# Editing a minibinder against a BcpO-related WXXGXW repeat protein

Our target is a bacterial BcpO-related WXXGXW repeat protein, possibly just one domain of it.

Here is its sequence: MRYLLIALSMLLIPLTPARAEVSVGVGIHVPGVSIGINLPAYPRLVRVPGYPVYYDPGVNVNFFFYDGLYWVFQDDNWYASSWYNGPWDLVDRYEVPLYVLRVPVRYYRHPPSYFHGWRADAPPRWGDHWGRDWEQHRSGWDKWDRHSVPHPAPLPSYQRNYSGDRYPREPERQQTIRTERYRYQPREPVTQQHYQRQRDQNQKGPQDRGRGNQHDERGQDRR

We start from this 88-residue minibinder: QEFSEEEREKLYRLEQLLRQDPGSDLQEILNEAEAQGMTDPEDIIDFLEEILYEIYNNSEGGMSDDEYEIYDIAMELYDELSEAVRQQ

A model of the two together, with the target as the first chain:
Amino acid sequence: MRYLLIALSMLLIPLTPARAEVSVGVGIHVPGVSIGINLPAYPRLVRVPGYPVYYDPGVNVNFFFYDGLYWVFQDDNWYASSWYNGPWDLVDRYEVPLYVLRVPVRYYRHPPSYFHGWRADAPPRWGDHWGRDWEQHRSGWDKWDRHSVPHPAPLPSYQRNYSGDRYPREPERQQTIRTERYRYQPREPVTQQHYQRQRDQNQKGPQDRGRGNQHDERGQDRR
Amino acid sequence: QEFSEEEREKLYRLEQLLRQDPGSDLQEILNEAEAQGMTDPEDIIDFLEEILYEIYNNSEGGMSDDEYEIYDIAMELYDELSEAVRQQ
């Protein structure tokens, strides 16, 4: 009896990363993948009329900007990055922001063949393509009040200075530049997580820089 | 080097919209920018950024029609001027 209670207490003491798994509802992300995007310069972003999304009409990629992230649809997958050439995160189809899914077919510069015959002025038929289970988890994705559409995030125009050899490839440098130049507070969970991951990476490597024992700094810390 | 006629018209329209709401935080941003002398494209880009972030950060409940118009004009100018400076 006494050993059972002690064992139960030890089982209740969280030695697991259960807190690190608080994001269970977000799905699986594969950070830092290469998807063959290598634009020579900052993209020419044009607003999708009536949507809080920008696209680049000048590239042959399904390339968008929403909520402080670039979004690419390629090979039946959604990818996101805070910088226009990545590195890219693979985003679970259950976690793609609704306004990204709602972008009309006409703004897909390199549409997959299964878009053929779909209406250009409507979103892709994601429910038909990904099936009923997906659509039930994303109920209402294709219906919204056009008068309550949020405004687009400010464009990250500071990135114009970072092309070619000046492009910051490392997440730490990407986060440092963004924190200095882009005062956007993201609204989508996927964007918040991306920014948080960059901040955590910056605080950890190449070691605790210790010097800011300021655990509340954005992207900095104790070192 | 010089603003296009379209850009000057957008700047003029933006200024008029901002002046319609005296005492607002947006009007104060305009006043500060005017006091510093907005002559270089980079100064105007900084002003436009401040307008965009002020509206965005305070629009959690949605933008008014006037704020939406200000935001759209400011964003268009911001993108156009930022590209012009890059190309110089």

The site is mostly loop, rich in prolines, tyrosines and arginines. It spans the target's His151 to Arg160, Arg181 to Arg187, and a patch from Tyr42 to Tyr54. Every structure is predicted, and every verdict on binding is computed from those structures rather than measured.

## Glutamate 60 to proline, valine 85 to leucine

Assuming the binder acquires these edits, the complex is predicted to be less stable than with the starting design, our current lead. Loop residue Glu60 only grazes the target's Arg187, and Val85 in helix 4 has no steady contact. The variant cannot be placed confidently, and those sparse contacts don't tell us why.

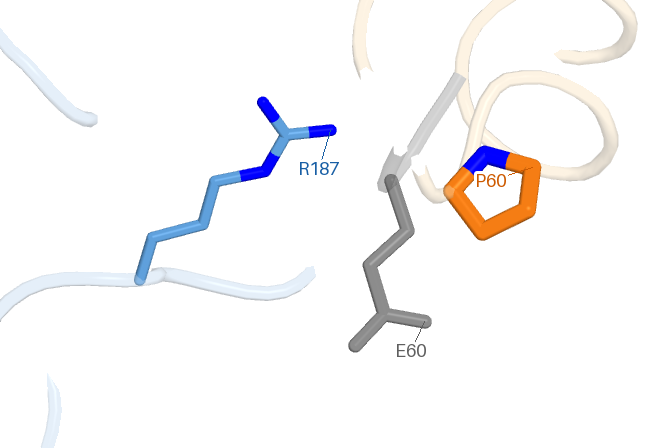
Glutamate 60 to proline, overlaid on the earlier pose near Arg187, with the old side chain gray, the new one orange and target residues blue. The close-ups each come from a single predicted structure, whose polar contacts are dashed; only those that persist from model to model count as bonds in the text.

## Asparagine 57 to arginine, aspartate 79 to glutamate

With these in place, the binder is predicted to fall far behind the current lead, with no reliable pose. Asp79 pairs with the target's Arg160, and glutamate keeps that charge but lengthens the reach. Arg57, in helix 3, may put a positive charge beside the target's Arg183. Either edit could be responsible.

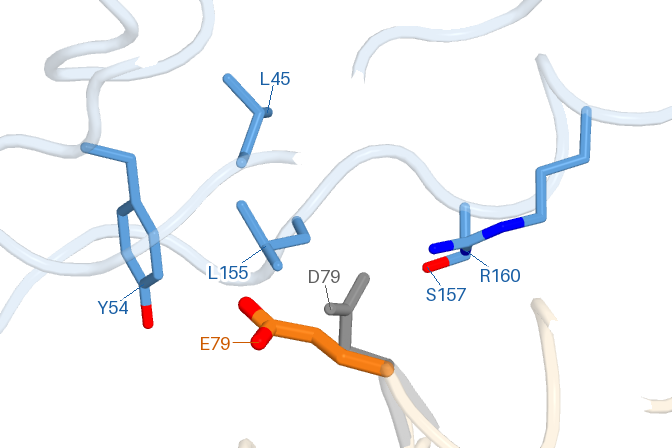
Aspartate 79 to glutamate, overlaid on the earlier pose near the target's Leu155 and Arg160.

## Tyrosine 53 to threonine, aspartate 79 to phenylalanine, serine 82 to glutamine

This trio seems to help predicted binding, and the variant becomes the current lead. The smaller Thr53 keeps the target's Arg183 and Tyr184 but releases Pro154 and Tyr182. Phe79 trades the salt bridge to the target's Arg160 for packing against Tyr54, while keeping Leu155. Gln82 also leaves Arg160 and makes only glancing contacts.

Helix 3 gains elsewhere: the binder's Asp46 pairs with the target's Arg181, Glu49 hydrogen-bonds to Ser157, and Leu52 covers Pro154. The binder's Asp72, however, loses the target's Arg47. Perhaps a smaller residue at 53 lets the helix settle closer, but no edit is tested alone.

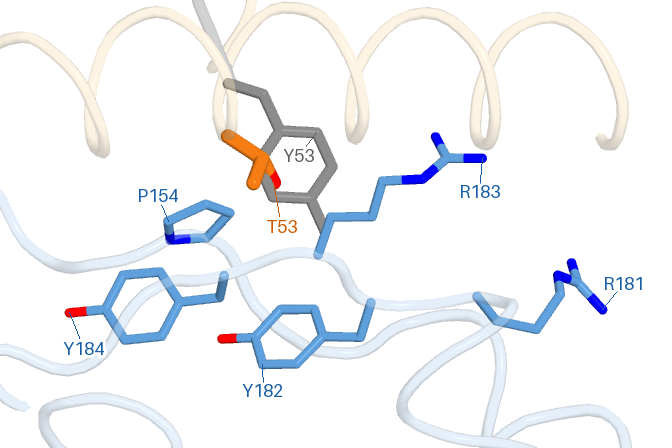
Tyrosine 53 to threonine beside the target's Pro154, Tyr182, Arg183 and Tyr184.

## Glutamate 83 to tyrosine, arginine 86 to glutamate

Given these edits, we expect a far less stable complex, and no convincing pose emerges. In the current lead, Glu83 forms a salt bridge with the target's Arg44, and Arg86 lies against that same arginine despite their like charges. Moving the acid along the helix sounds reasonable, but it may not replace the original pairing.

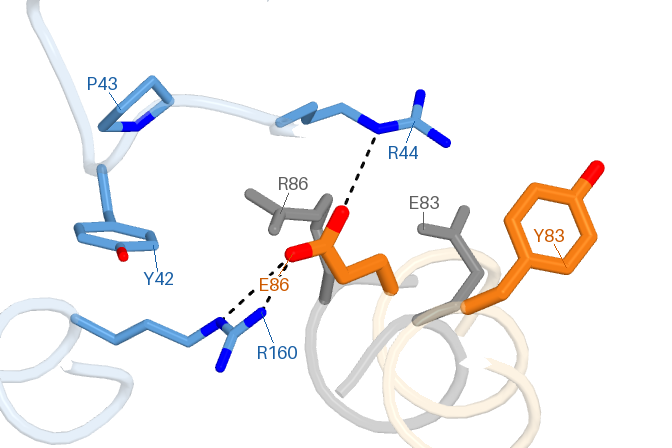
Glutamate 83 to tyrosine and arginine 86 to glutamate near the target's Arg44.

## Glutamate 50 to isoleucine, tyrosine 56 to arginine, glutamine 87 to alanine

This variant is predicted to trail the current lead badly, and its placement is uncertain. Tyr56 nestles among the target's His151 to Pro154, Tyr184 and Arg187, where an aromatic ring suits the prolines and arginine might be repelled. Ile50 also cannot keep Glu50's salt bridge to the target's Arg183. Gln87 has no steady contact to lose.

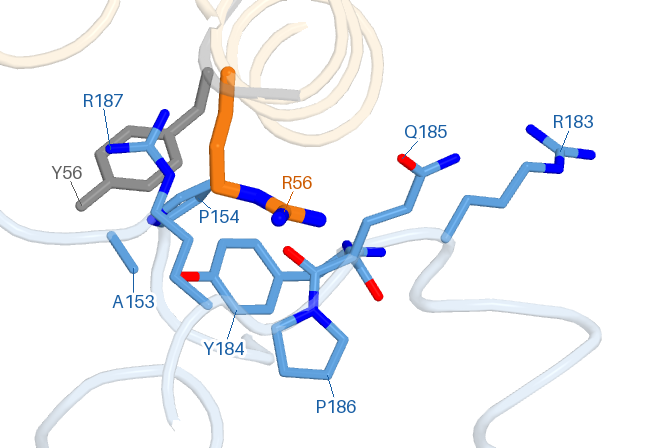
Tyrosine 56 to arginine, overlaid on the earlier pose near the target's Pro154, Tyr184 and Arg187.

## Glutamate 42 to threonine, tyrosine 71 to isoleucine

These edits seem to hurt predicted binding severely, leaving no trustworthy pose. Glu42, in helix 3, pairs with the target's Arg160, while Tyr71, in helix 4, rests on His151 and hydrogen-bonds to the Pro152 backbone. Threonine lacks the charge and isoleucine lacks the ring and hydroxyl, so both losses may count.

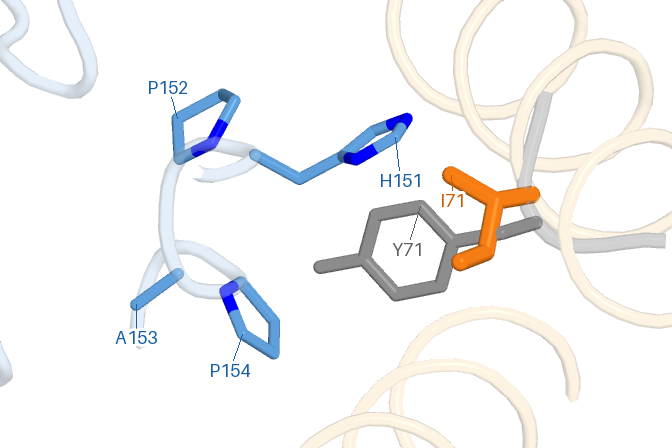
Tyrosine 71 to isoleucine, overlaid on the earlier pose near the target's His151 and Pro152.

## Threonine 53 to isoleucine, serine 59 to leucine

If the binder takes these edits, the modelled complex is much less stable and poorly defined. Thr53 sits against the target's Arg183 and Tyr184, and loop residue Ser59 hydrogen-bonds to Arg187. Both lose their hydroxyls, and greasy side chains may suit this polar stretch poorly.

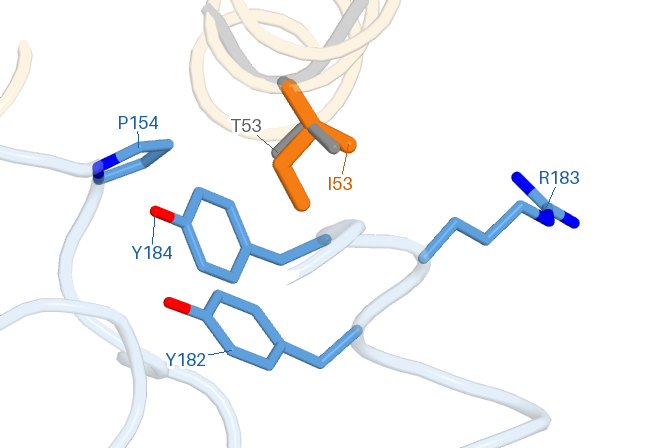
Threonine 53 to isoleucine, overlaid on the earlier pose near the target's Arg183 and Tyr184.

## Glutamate 42 to aspartate, aspartate 43 to serine, phenylalanine 79 to glutamate

With these three, the binder is predicted to roughly match the current lead, which we keep. Asp42 retains the salt bridge to the target's Arg160 and adds a backbone hydrogen bond. Position 43 has no steady contact either way. Glu79 swaps packing for a hydrogen bond to the target's Tyr54. Gains and losses may cancel.

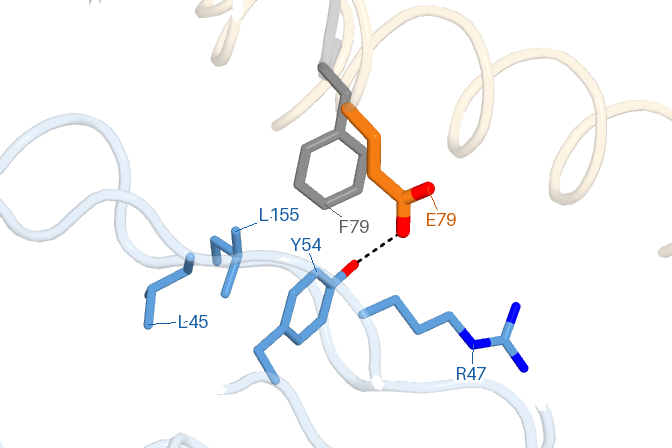
Phenylalanine 79 to glutamate beside the target's Tyr54 and Leu155.

## Glutamate 42 to arginine, glutamate 60 to lysine

These charge reversals seem to hurt predicted binding, and the pose becomes uncertain. Glu42 pairs with the target's Arg160 and Glu60 brushes Arg187, so each edit plausibly brings positive charge toward an arginine.

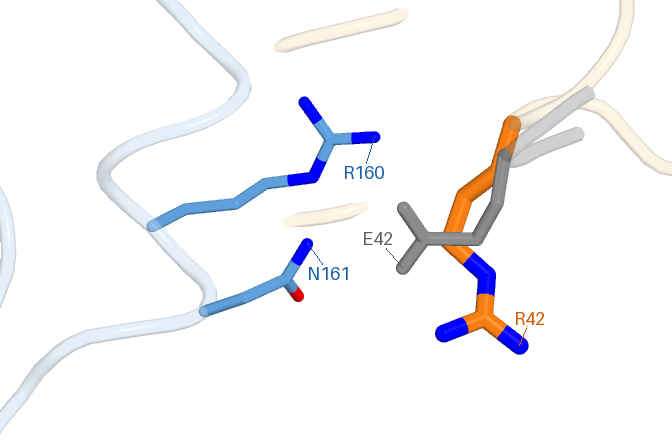
Glutamate 42 to arginine near the target's Arg160 and Asn161.

## Phenylalanine 79 to tyrosine, arginine 86 to histidine

With this pair, we expect a much less stable complex, again without a dependable pose. Tyrosine adds a hydroxyl where Phe79 meets the target's Tyr54 and Leu155, and histidine shortens the side chain lying along Arg44. Crowding or lost packing is possible, but the contacts don't settle it.

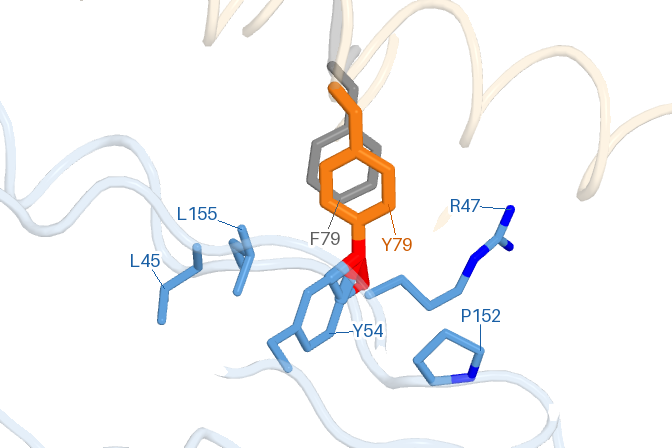
Phenylalanine 79 to tyrosine near the target's Tyr54 and Leu155.

## Threonine 53 to valine, methionine 63 to tyrosine, arginine 86 to tyrosine

So edited, the binder is predicted to underperform the current lead by a wide margin and cannot be placed reliably. Valine keeps threonine's shape but drops its hydroxyl beside the target's Arg183. Stiff rings replace flexible Met63, a loop residue on the target's His151, and Arg86, on Arg44. Any of these could fit poorly.

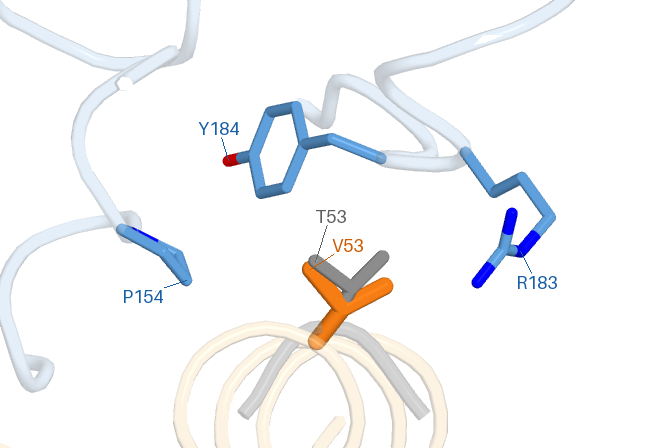
Threonine 53 to valine near the target's Arg183 and Tyr184.

## Glutamate 42 to aspartate, valine 85 to leucine

These edits seem to help predicted binding, giving us a new current lead. Asp42 again holds the target's Arg160 with both a salt bridge and a backbone hydrogen bond, so the shorter acid may fit better. Leu85 has no steady target contact, though it could stabilize its helix. Each edit has appeared before without a gain, so neither gets sole credit.

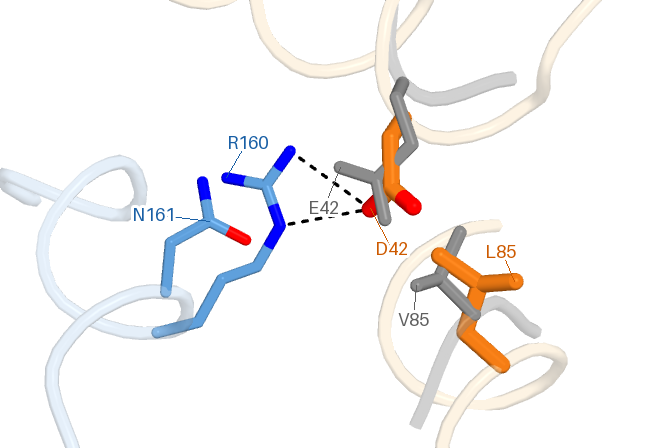
Glutamate 42 to aspartate and valine 85 to leucine, with the target's Arg160 and Asn161.

## Proline 41 to isoleucine, phenylalanine 79 to glutamate

Assuming these edits, the predicted complex is far less stable. Position 41 makes no steady contact, but proline may shape the start of helix 3. Glu79 hydrogen-bonds to the target's Tyr54 and touches Arg47, giving up Leu155. Meanwhile, the binder's Thr53 loses the target's Tyr184, and Tyr56 loses its bond to the His151 backbone. An earlier variant tolerated Glu79, so context probably matters.

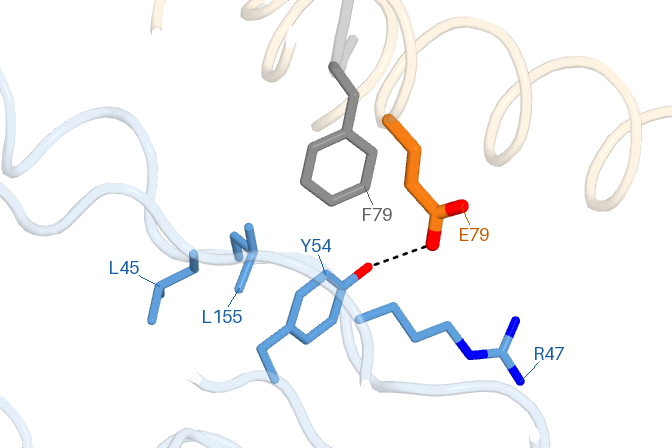
Phenylalanine 79 to glutamate among the target's Arg47, Tyr54 and Leu155.

## Threonine 53 to methionine, phenylalanine 79 to glutamate

With these in place, the binder is expected to lag far behind the current lead. Glu79 again bonds to the target's Tyr54, while the longer Met53 reaches Pro154 and Tyr182 but leaves Tyr184. The pose shifts, and the binder's Tyr56 loses the target's His151 and Pro152. Bulk at 53 may displace this neighbor.

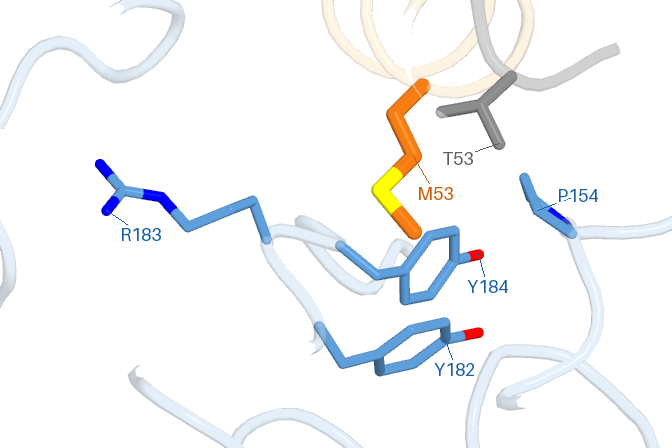
Threonine 53 to methionine beside the target's Pro154, Tyr182 and Arg183.

## Glycine 23 to aspartate, glutamate 60 to proline

These loop edits seem to help predicted binding, and we carry both into the current lead. Asp23 has no steady contact, and Pro60, like glutamate, only skims the target's Arg187. The binder's Ser59 now holds that arginine through a backbone hydrogen bond instead. Proline might stiffen the loop, but it also appeared in a losing variant, and the contacts explain little.

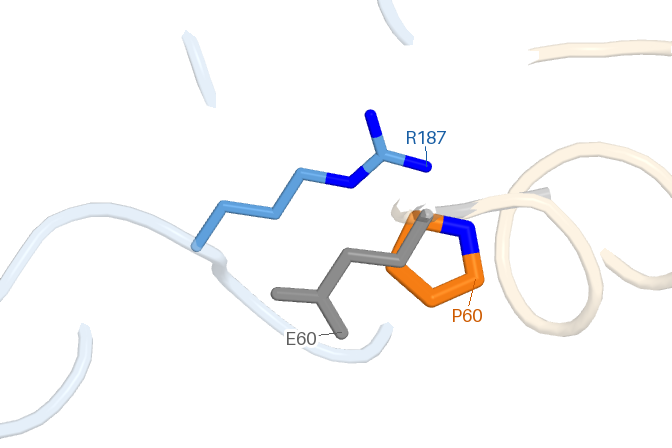
Glutamate 60 to proline near the target's Arg187.

## Aspartate 72 to glutamate, phenylalanine 79 to leucine

With these edits, we predict a more stable complex, and this variant becomes the current lead. The pose shifts. Asp72 only grazes the target's His151, whereas the longer Glu72 forms a salt bridge with Arg47. Leu79 keeps the target's Tyr54 and exchanges Leu155 for Arg47, which the binder's Met75 now touches too. Together, the edits appear to gather helix 4 around that arginine.

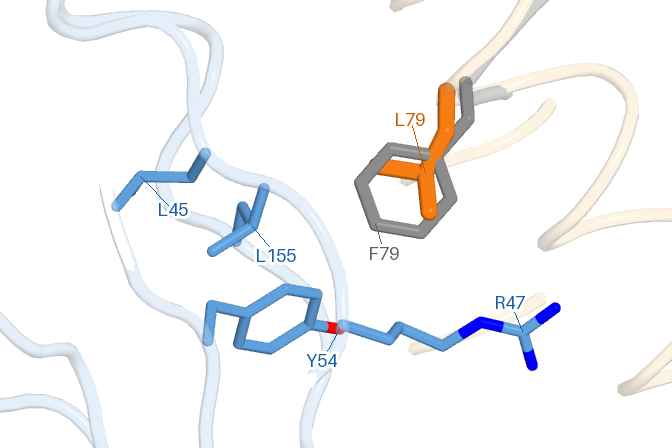
Phenylalanine 79 to leucine among the target's Arg47, Tyr54 and Leu155.

## What this target wants from a binder

That last variant is our best overall, with a confidently modelled interface and predicted binding far better than at the start. It carries Asp23, Asp42, Thr53, Pro60, Glu72, Leu79, Gln82 and Leu85.

Here is its sequence: QEFSEEEREKLYRLEQLLRQDPDSDLQEILNEAEAQGMTDPDDIIDFLEEILTEIYNNSPGGMSDDEYEIYEIAMELYLELQEALRQQ

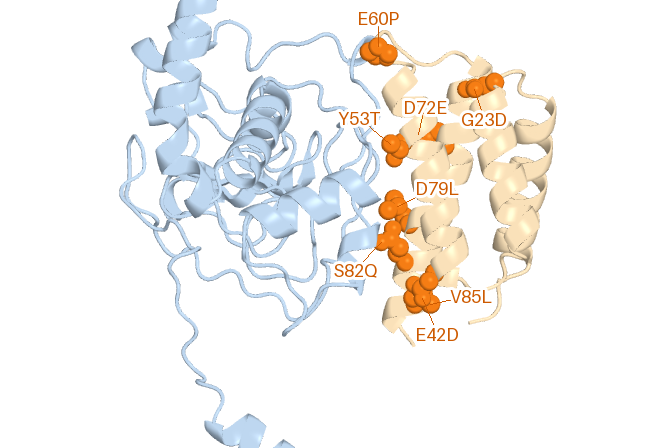
The final complex, with the target pale blue, the binder pale orange and side chains that differ from the start as orange spheres.

The predictions favor acids facing the target's arginines: the binder's Asp42 and Asp46 at Arg160, Asp46 also at Arg181, Glu72 at Arg47, and Glu83 at Arg44. They favor aromatic rings that can also hydrogen-bond along the target's proline-rich loop, with the binder's Tyr56 and Tyr71 around His151 and Pro152, and Tyr78 at Leu155 and Ser157. On the binder, they also favor small, polar threonine at 53 and a nonpolar side chain at 79, against the target's Tyr54.

They disfavor new positive charges near the target's arginines, greasy replacements for the binder's Thr53, and stripping away its acids at 42 and 83 or its tyrosines at 56 and 71. Because the edits always come in groups, treat each preference as an inference to test.